The target is a bacterial cyclase.

Target sequence: MQVTAKVTIQNATYEAWYDFFLSYADRRGNFVKNEKVEKISSNEAKVSFEIIDLEGLTELSASKEIIEKEAEMGVATEII

Starting nanobody, numbered sequentially along the chain: EVQLVESGGGLVQPGGSLRLSCAASGFLGPFSVLSWVRQAPGKGLEWVADIIVGLGITYYVDSVKGRFTISRDNAKKSLYLQMNSLRAEDTAVYYCARSVRLGPDRRRIDHRGQGTLVTVSS

Folding the sequences together gives this model.
């Protein structure tokens, strides 16, 4: 399943978000492939990837650390 | 931290319809799983339906397929369960939940609301 998402970041910069996003890339790579990240602005990114394990991805997205960090940065992600 | 508040329960006749609502506040990413689960008197929790927030993909327990519909209004951040053709065995406290889908038959419930009672009187 191919996905493209718009990421907006209200309480941090793209660079801070991207550093965090990269910090769990090895874990994410178990569930997605062909990931591309495009900086749109200091507060917006576009991410695309192919989901290869939807159940694993939903479990990863429920991780307390990820939820708390994205809430702190004011991250909103919309599948487009 | 997600907060979930259910509403819409009540007394309904067999064959009737009822729509449950869940106000969800707090952070929910696009791959979050929201669920309806229920607990009949004297029974354990039974999973009823899931939706993956950003994808809109839904799953149902066999006993409610064709009768119940889970849906979400992303703009209002509301989750719904439309229940049609209600039967006495649908009597339960219904909970809105954030869950982790571990497989076709396995869920872990991470958060749930206080519940809303649905009574189907025969």

The structures here were modelled rather than measured, so read every effect on binding as a prediction.

With F27M, in the binder's CDR1, the modelled complex seemed about as tightly bound as the starting design. Phe27 had rested against the target's Ile67, Glu70 and Ala71, while methionine kept only Ala71. That suggests the ring's extra reach was worth little. The starting design remained the parent, meaning the best design so far and the base for the next mutant.

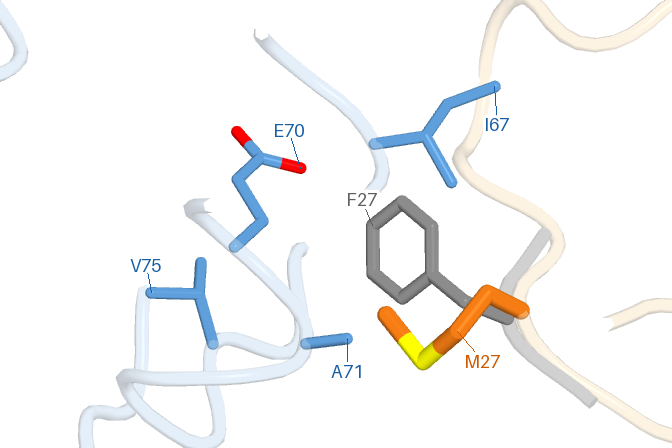
F27M beside target Ile67, Glu70 and Ala71, with the old side chain gray, the new one orange and target residues blue. The close-ups each come from a single predicted structure, whose polar contacts are dashed; a bond that most other predictions lack is treated as absent in the text.

According to the structural model, F31G in CDR1 greatly decreased binding. Phe31 had sat among the target's Phe49, Leu57, Thr58 and Ile79, with a backbone hydrogen bond to Ser61. The glycine mutant could not be placed reliably. Removing the ring probably left this largely hydrophobic patch uncovered, and glycine may also have loosened the loop.

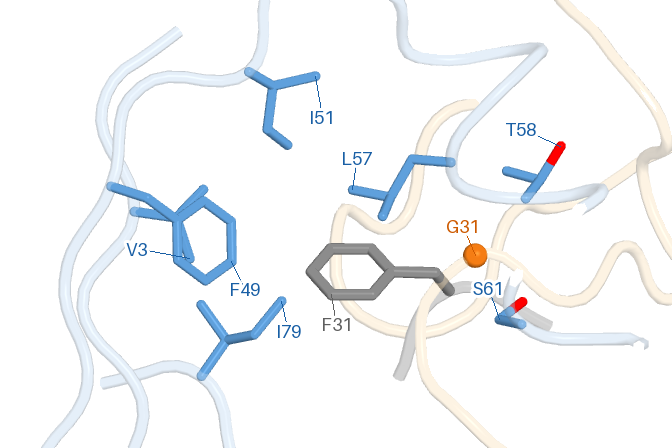
F31G overlaid on the parent's pose, with target Phe49, Leu57, Thr58 and Ile79.

Our model suggested that I52L in CDR2 hindered recognition of the target. Both side chains touched the target's Leu54 and Thr58, so the contacts don't explain the loss. Isoleucine branches closer to the backbone, and that shape may simply have fitted better.

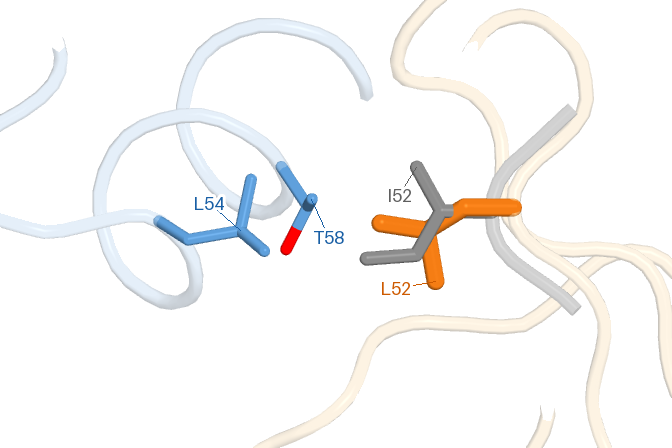
I52L beside target Leu54 and Thr58.

The predicted consequence of F31L in CDR1 was weakened binding. Leucine touched the target's Leu57 and Ser61, but gave up Phe49, Thr58, Ile79 and the backbone hydrogen bond. It kept the hydrophobic character, yet was apparently too small to span the patch that the ring had covered.

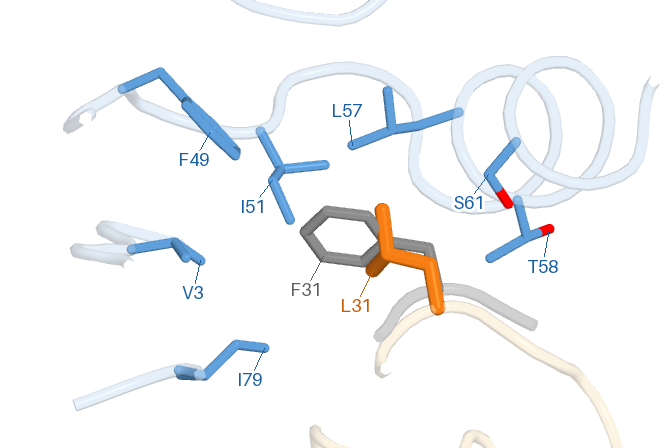
F31L among target Phe49, Leu57, Ser61 and Ile79.

The F31D variant was predicted to lose a great deal of affinity. No dependable binding pose emerged, so there were no new contacts to examine. The likely problem was putting a short, charged side chain where phenylalanine had met the target's Phe49, Leu57 and Ile79. A carboxylate is costly to take out of water, and nonpolar neighbours offer little in return.

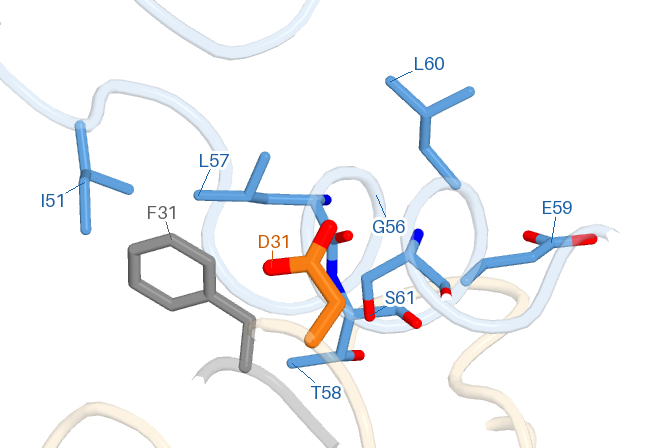
F31D overlaid on the parent's pose, with target Leu57, Thr58 and Ser61.

For D110V in CDR3, the modelled interface was likely worse than the parent's. Asp110 had only grazed the target's Ala62, and valine made no lasting contact, although binder Arg98 gained a hydrogen bond to the backbone of target Ser61. These changes don't account for the decline. The aspartate may have helped to shape its own loop.

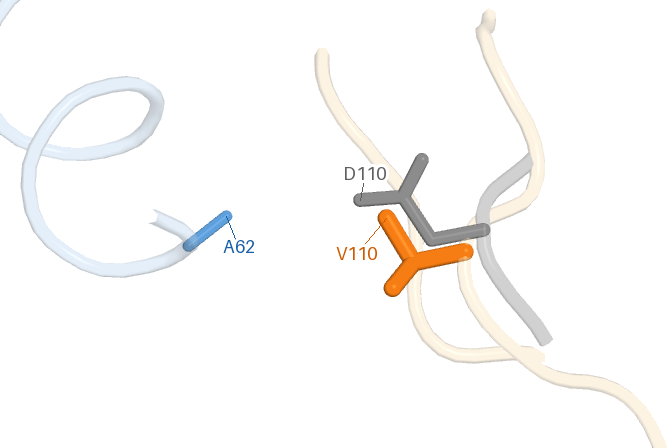
D110V near target Ala62.

With F31I in CDR1, the modelled complex seemed far more loosely bound. Isoleucine kept the target's Leu57 and Thr58 but lost Phe49, Ile79 and the hydrogen bond to Ser61. Binder Ile52 also came off target Thr58, while binder Arg101 added packing against target Glu55. Neither aliphatic substitution reproduced the ring's reach, and isoleucine may have fared worse than leucine because its branching suited this spot poorly.

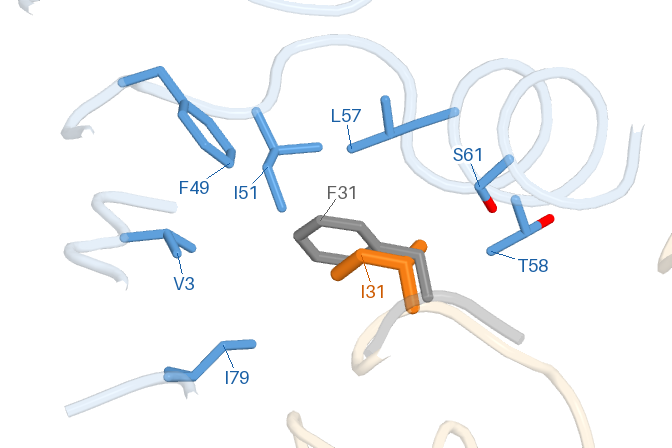
F31I among target Phe49, Leu57, Thr58 and Ile79.

According to the structural model, L55W in CDR2 sharply decreased binding. Leu55 had nestled against the target's Met1 and Ile79, whereas the tryptophan mutant found no convincing pose. Both residues are hydrophobic, so my guess is that the large, rigid indole did not fit the available space.

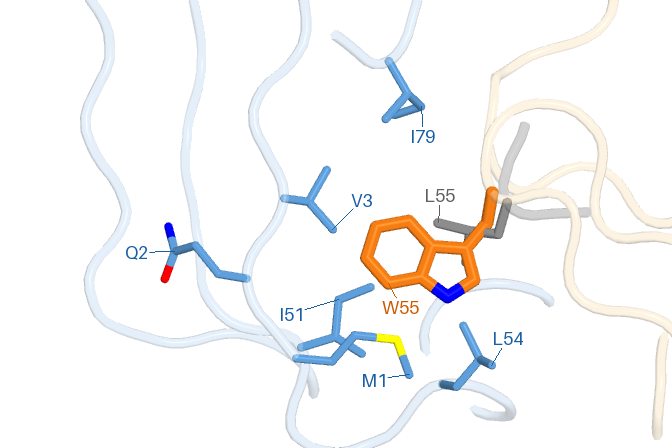
L55W near target Met1, Leu54 and Ile79.

Our model suggested that P30Q in CDR1 severely hindered recognition. Glutamine kept proline's contacts with the target's Thr77 and Ile79, added Glu78, and hydrogen-bonded to the Thr77 backbone. Next door, however, binder Phe31 lost its backbone hydrogen bond to target Ser61. Proline restricts the backbone, and its hold on the loop's shape may have mattered more than the added contacts.

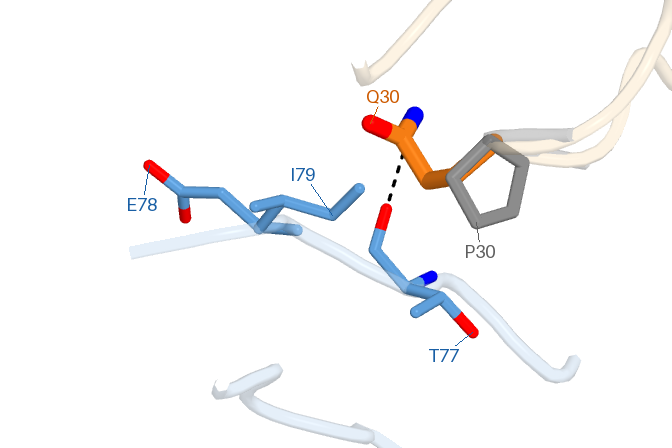
P30Q beside target Thr77, Glu78 and Ile79.

The predicted consequence of F27Y in CDR1 was essentially preserved binding. Tyrosine retained the ring's contacts with the target's Ile67, Glu70 and Ala71 and added a hydrogen bond to Glu70, while binder Arg101 gained packing against target Glu55. A new hydrogen bond often just replaces one to water, which could explain the tie. The parent kept Phe27.

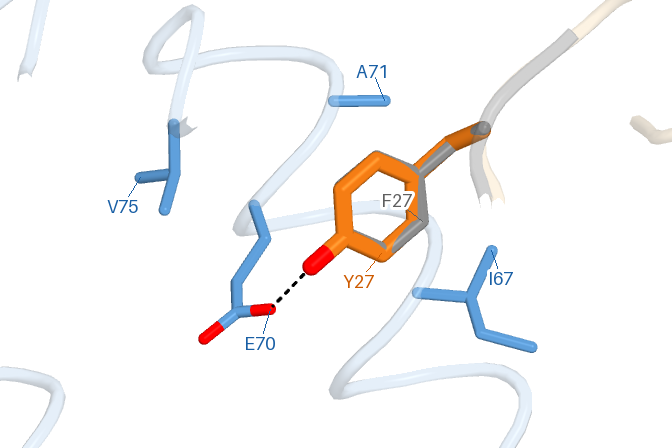
F27Y beside target Ile67, Glu70 and Ala71.

The V100F variant, altered in CDR3, was predicted to lose affinity. Valine had leaned on the target's Glu59, whereas phenylalanine met Ala62 instead, and binder Arg101 picked up packing against target Glu55. The bulkier side chain may have kept the loop from sitting comfortably along this target helix.

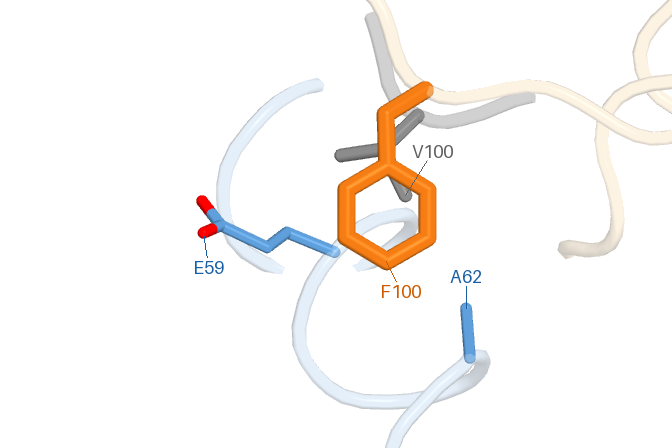
V100F beside target Glu59 and Ala62.

For R108D in CDR3, the modelled interface was likely on a par with the parent's. Arg108 had only brushed target Glu59, and aspartate made no persistent contact. Elsewhere, binder Arg101 switched its salt bridge from target Glu55 to Glu59, binder Val100 moved from target Glu59 to Ala62, and binder Phe31 lost target Thr58. The shifts apparently balanced out, and the substitution was not kept.

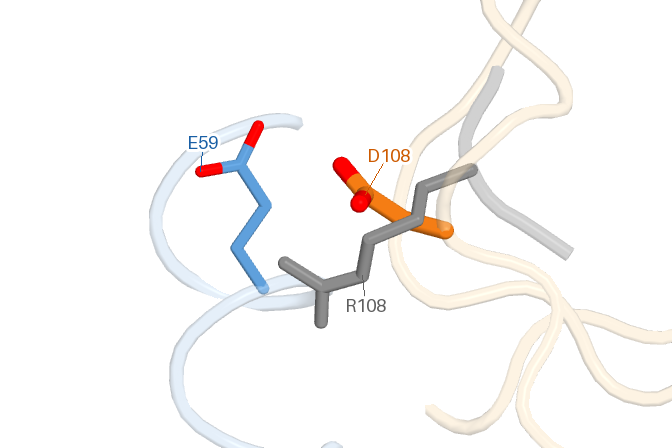
R108D near target Glu59.

With D105G in CDR3, the modelled complex seemed about as tightly bound as before. Neither aspartate nor glycine engaged the target consistently, which is probably why removing the charge mattered so little. The parent stayed unchanged.

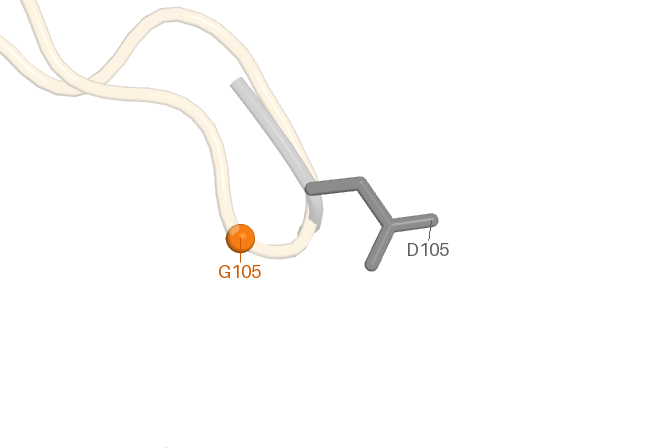
D105G, with no target residue close enough to be drawn.

According to the structural model, S32F in CDR1 greatly decreased binding. Serine had only skimmed the target's Ser61, and phenylalanine reached Ile67. In exchange, binder Phe27 lost target Glu70, binder Phe31 lost its hydrogen bond to target Ser61, and binder Ile57 lost target Met1. Losses across both CDR1 and CDR2 suggest that making room for the ring displaced the binder.

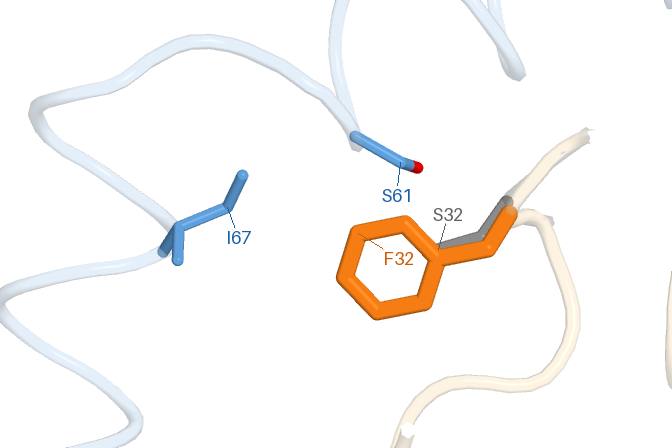
S32F beside target Ser61 and Ile67.

Our model suggested that L102P in CDR3 enhanced recognition of the target. Leucine had made only glancing contact with the target's Glu55 and Glu59, while proline settled against Glu55 and Thr58. Binder Val100 gained a backbone hydrogen bond to target Thr58 and a backbone-to-backbone one with Glu59, and binder Arg101 added a salt bridge to that same glutamate. Proline plausibly held CDR3 in a shape that matched the helix, outweighing the loss of the hydrogen bond between binder Phe31 and target Ser61. This mutant became the parent.

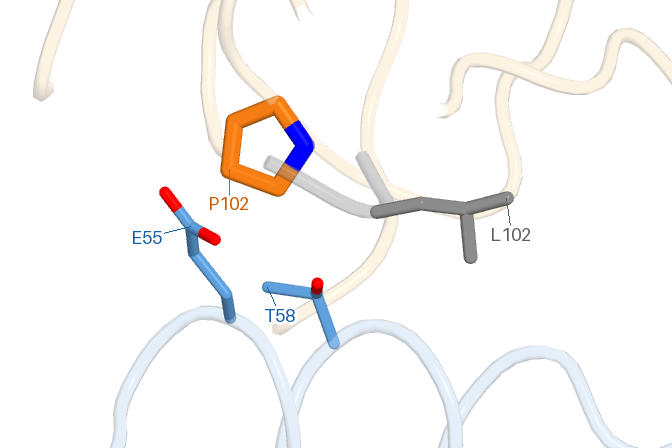
L102P beside target Glu55 and Thr58, with the earlier binder overlaid on the mutant's pose.

The predicted consequence of V33Y, in CDR1 of this new parent, was much weaker binding. Tyrosine touched target Thr58 as valine had, but binder Val100 lost its backbone hydrogen bonds to target Thr58 and Glu59, and binder Phe27 lost target Ile67. The larger residue probably acted as a wedge, lifting CDR3 from the helix.

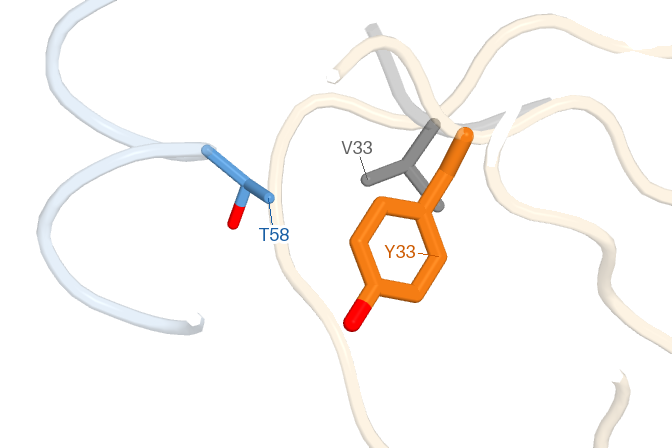
V33Y beside target Thr58.

The P30H variant, altered in CDR1, was predicted to lose affinity heavily. Histidine kept the target's Thr77 and hydrogen-bonded to Glu70, but let go of Ile79. Binder Phe27 lost target Glu70, while binder Arg108 gained a salt bridge to target Glu59. As with glutamine, new polar contacts did not compensate, pointing again to proline's compact shape and constrained backbone.

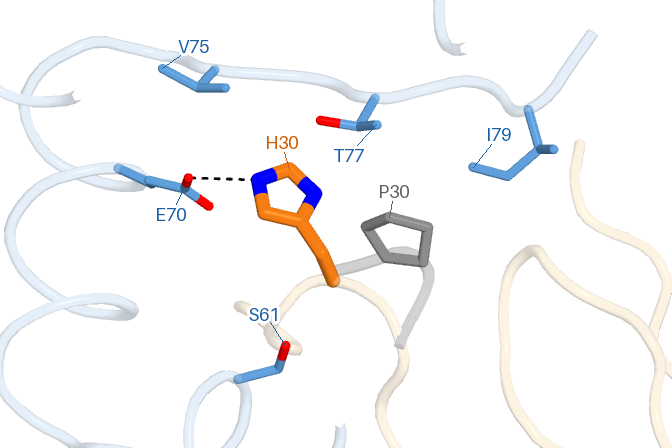
P30H near target Glu70, Thr77 and Ile79.

For V100T in CDR3, the modelled interface was likely better than the parent's. Threonine kept the backbone-to-backbone hydrogen bond with target Glu59, lost the backbone bond to target Thr58, and packed against target Ala62 rather than Glu59. The contacts don't clearly explain the gain. Threonine is shaped like valine but more polar, which may suit a site beside a glutamate. The substitution was carried forward.

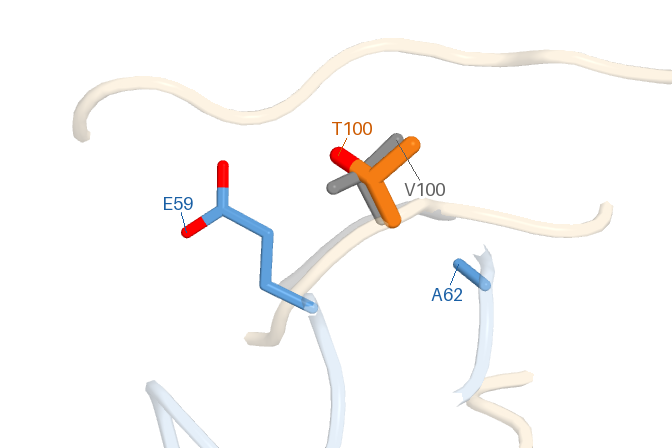
V100T beside target Glu59 and Ala62.

The best design overall combined L102P and V100T. It was predicted to bind better than the starting nanobody, and its interface was modelled with confidence.

Final sequence: EVQLVESGGGLVQPGGSLRLSCAASGFLGPFSVLSWVRQAPGKGLEWVADIIVGLGITYYVDSVKGRFTISRDNAKKSLYLQMNSLRAEDTAVYYCARSTRPGPDRRRIDHRGQGTLVTVSS

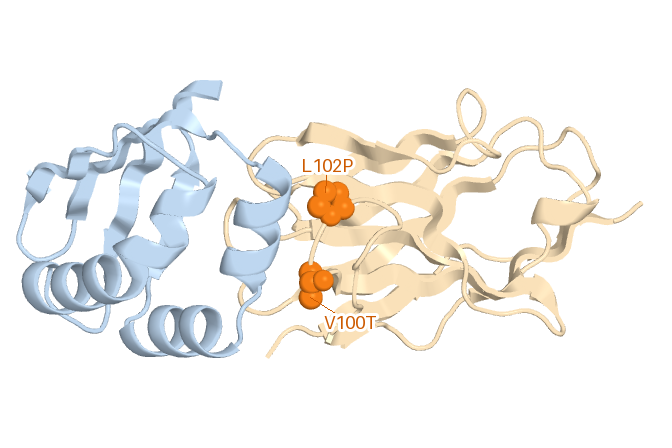
The final complex, with the target pale blue, the binder pale orange and the side chains from L102P and V100T as orange spheres.

For this target, the predictions favored a closely fitted hydrophobic surface on CDR1 and CDR2. Binder Phe31 spanned the target's Phe49, Leu57 and Ile79, and no smaller replacement tried could match it. Binder Pro30, against target Thr77 and Ile79, did far better than glutamine or histidine despite their hydrogen bonds. Medium-sized aliphatic residues completed the surface, with binder Val33, Ile52, Leu55 and Ile57 together covering the target's Met1, Leu54, Thr58 and Ile79.

In CDR3, the predictions favored a loop lying along the target's acidic helical face: a compact threonine at 100 with its backbone bonded to target Glu59, and a rigid proline at 102. Between them, Arg101 paired with the target's Glu55 and Glu59, though it was never substituted. Binder positions 27, 105 and 108 tolerated the changes tried. The models argued against putting bulky aromatics at binder positions 32, 33, 55 or 100, exchanging Ile52 for leucine, or replacing Asp110 with valine.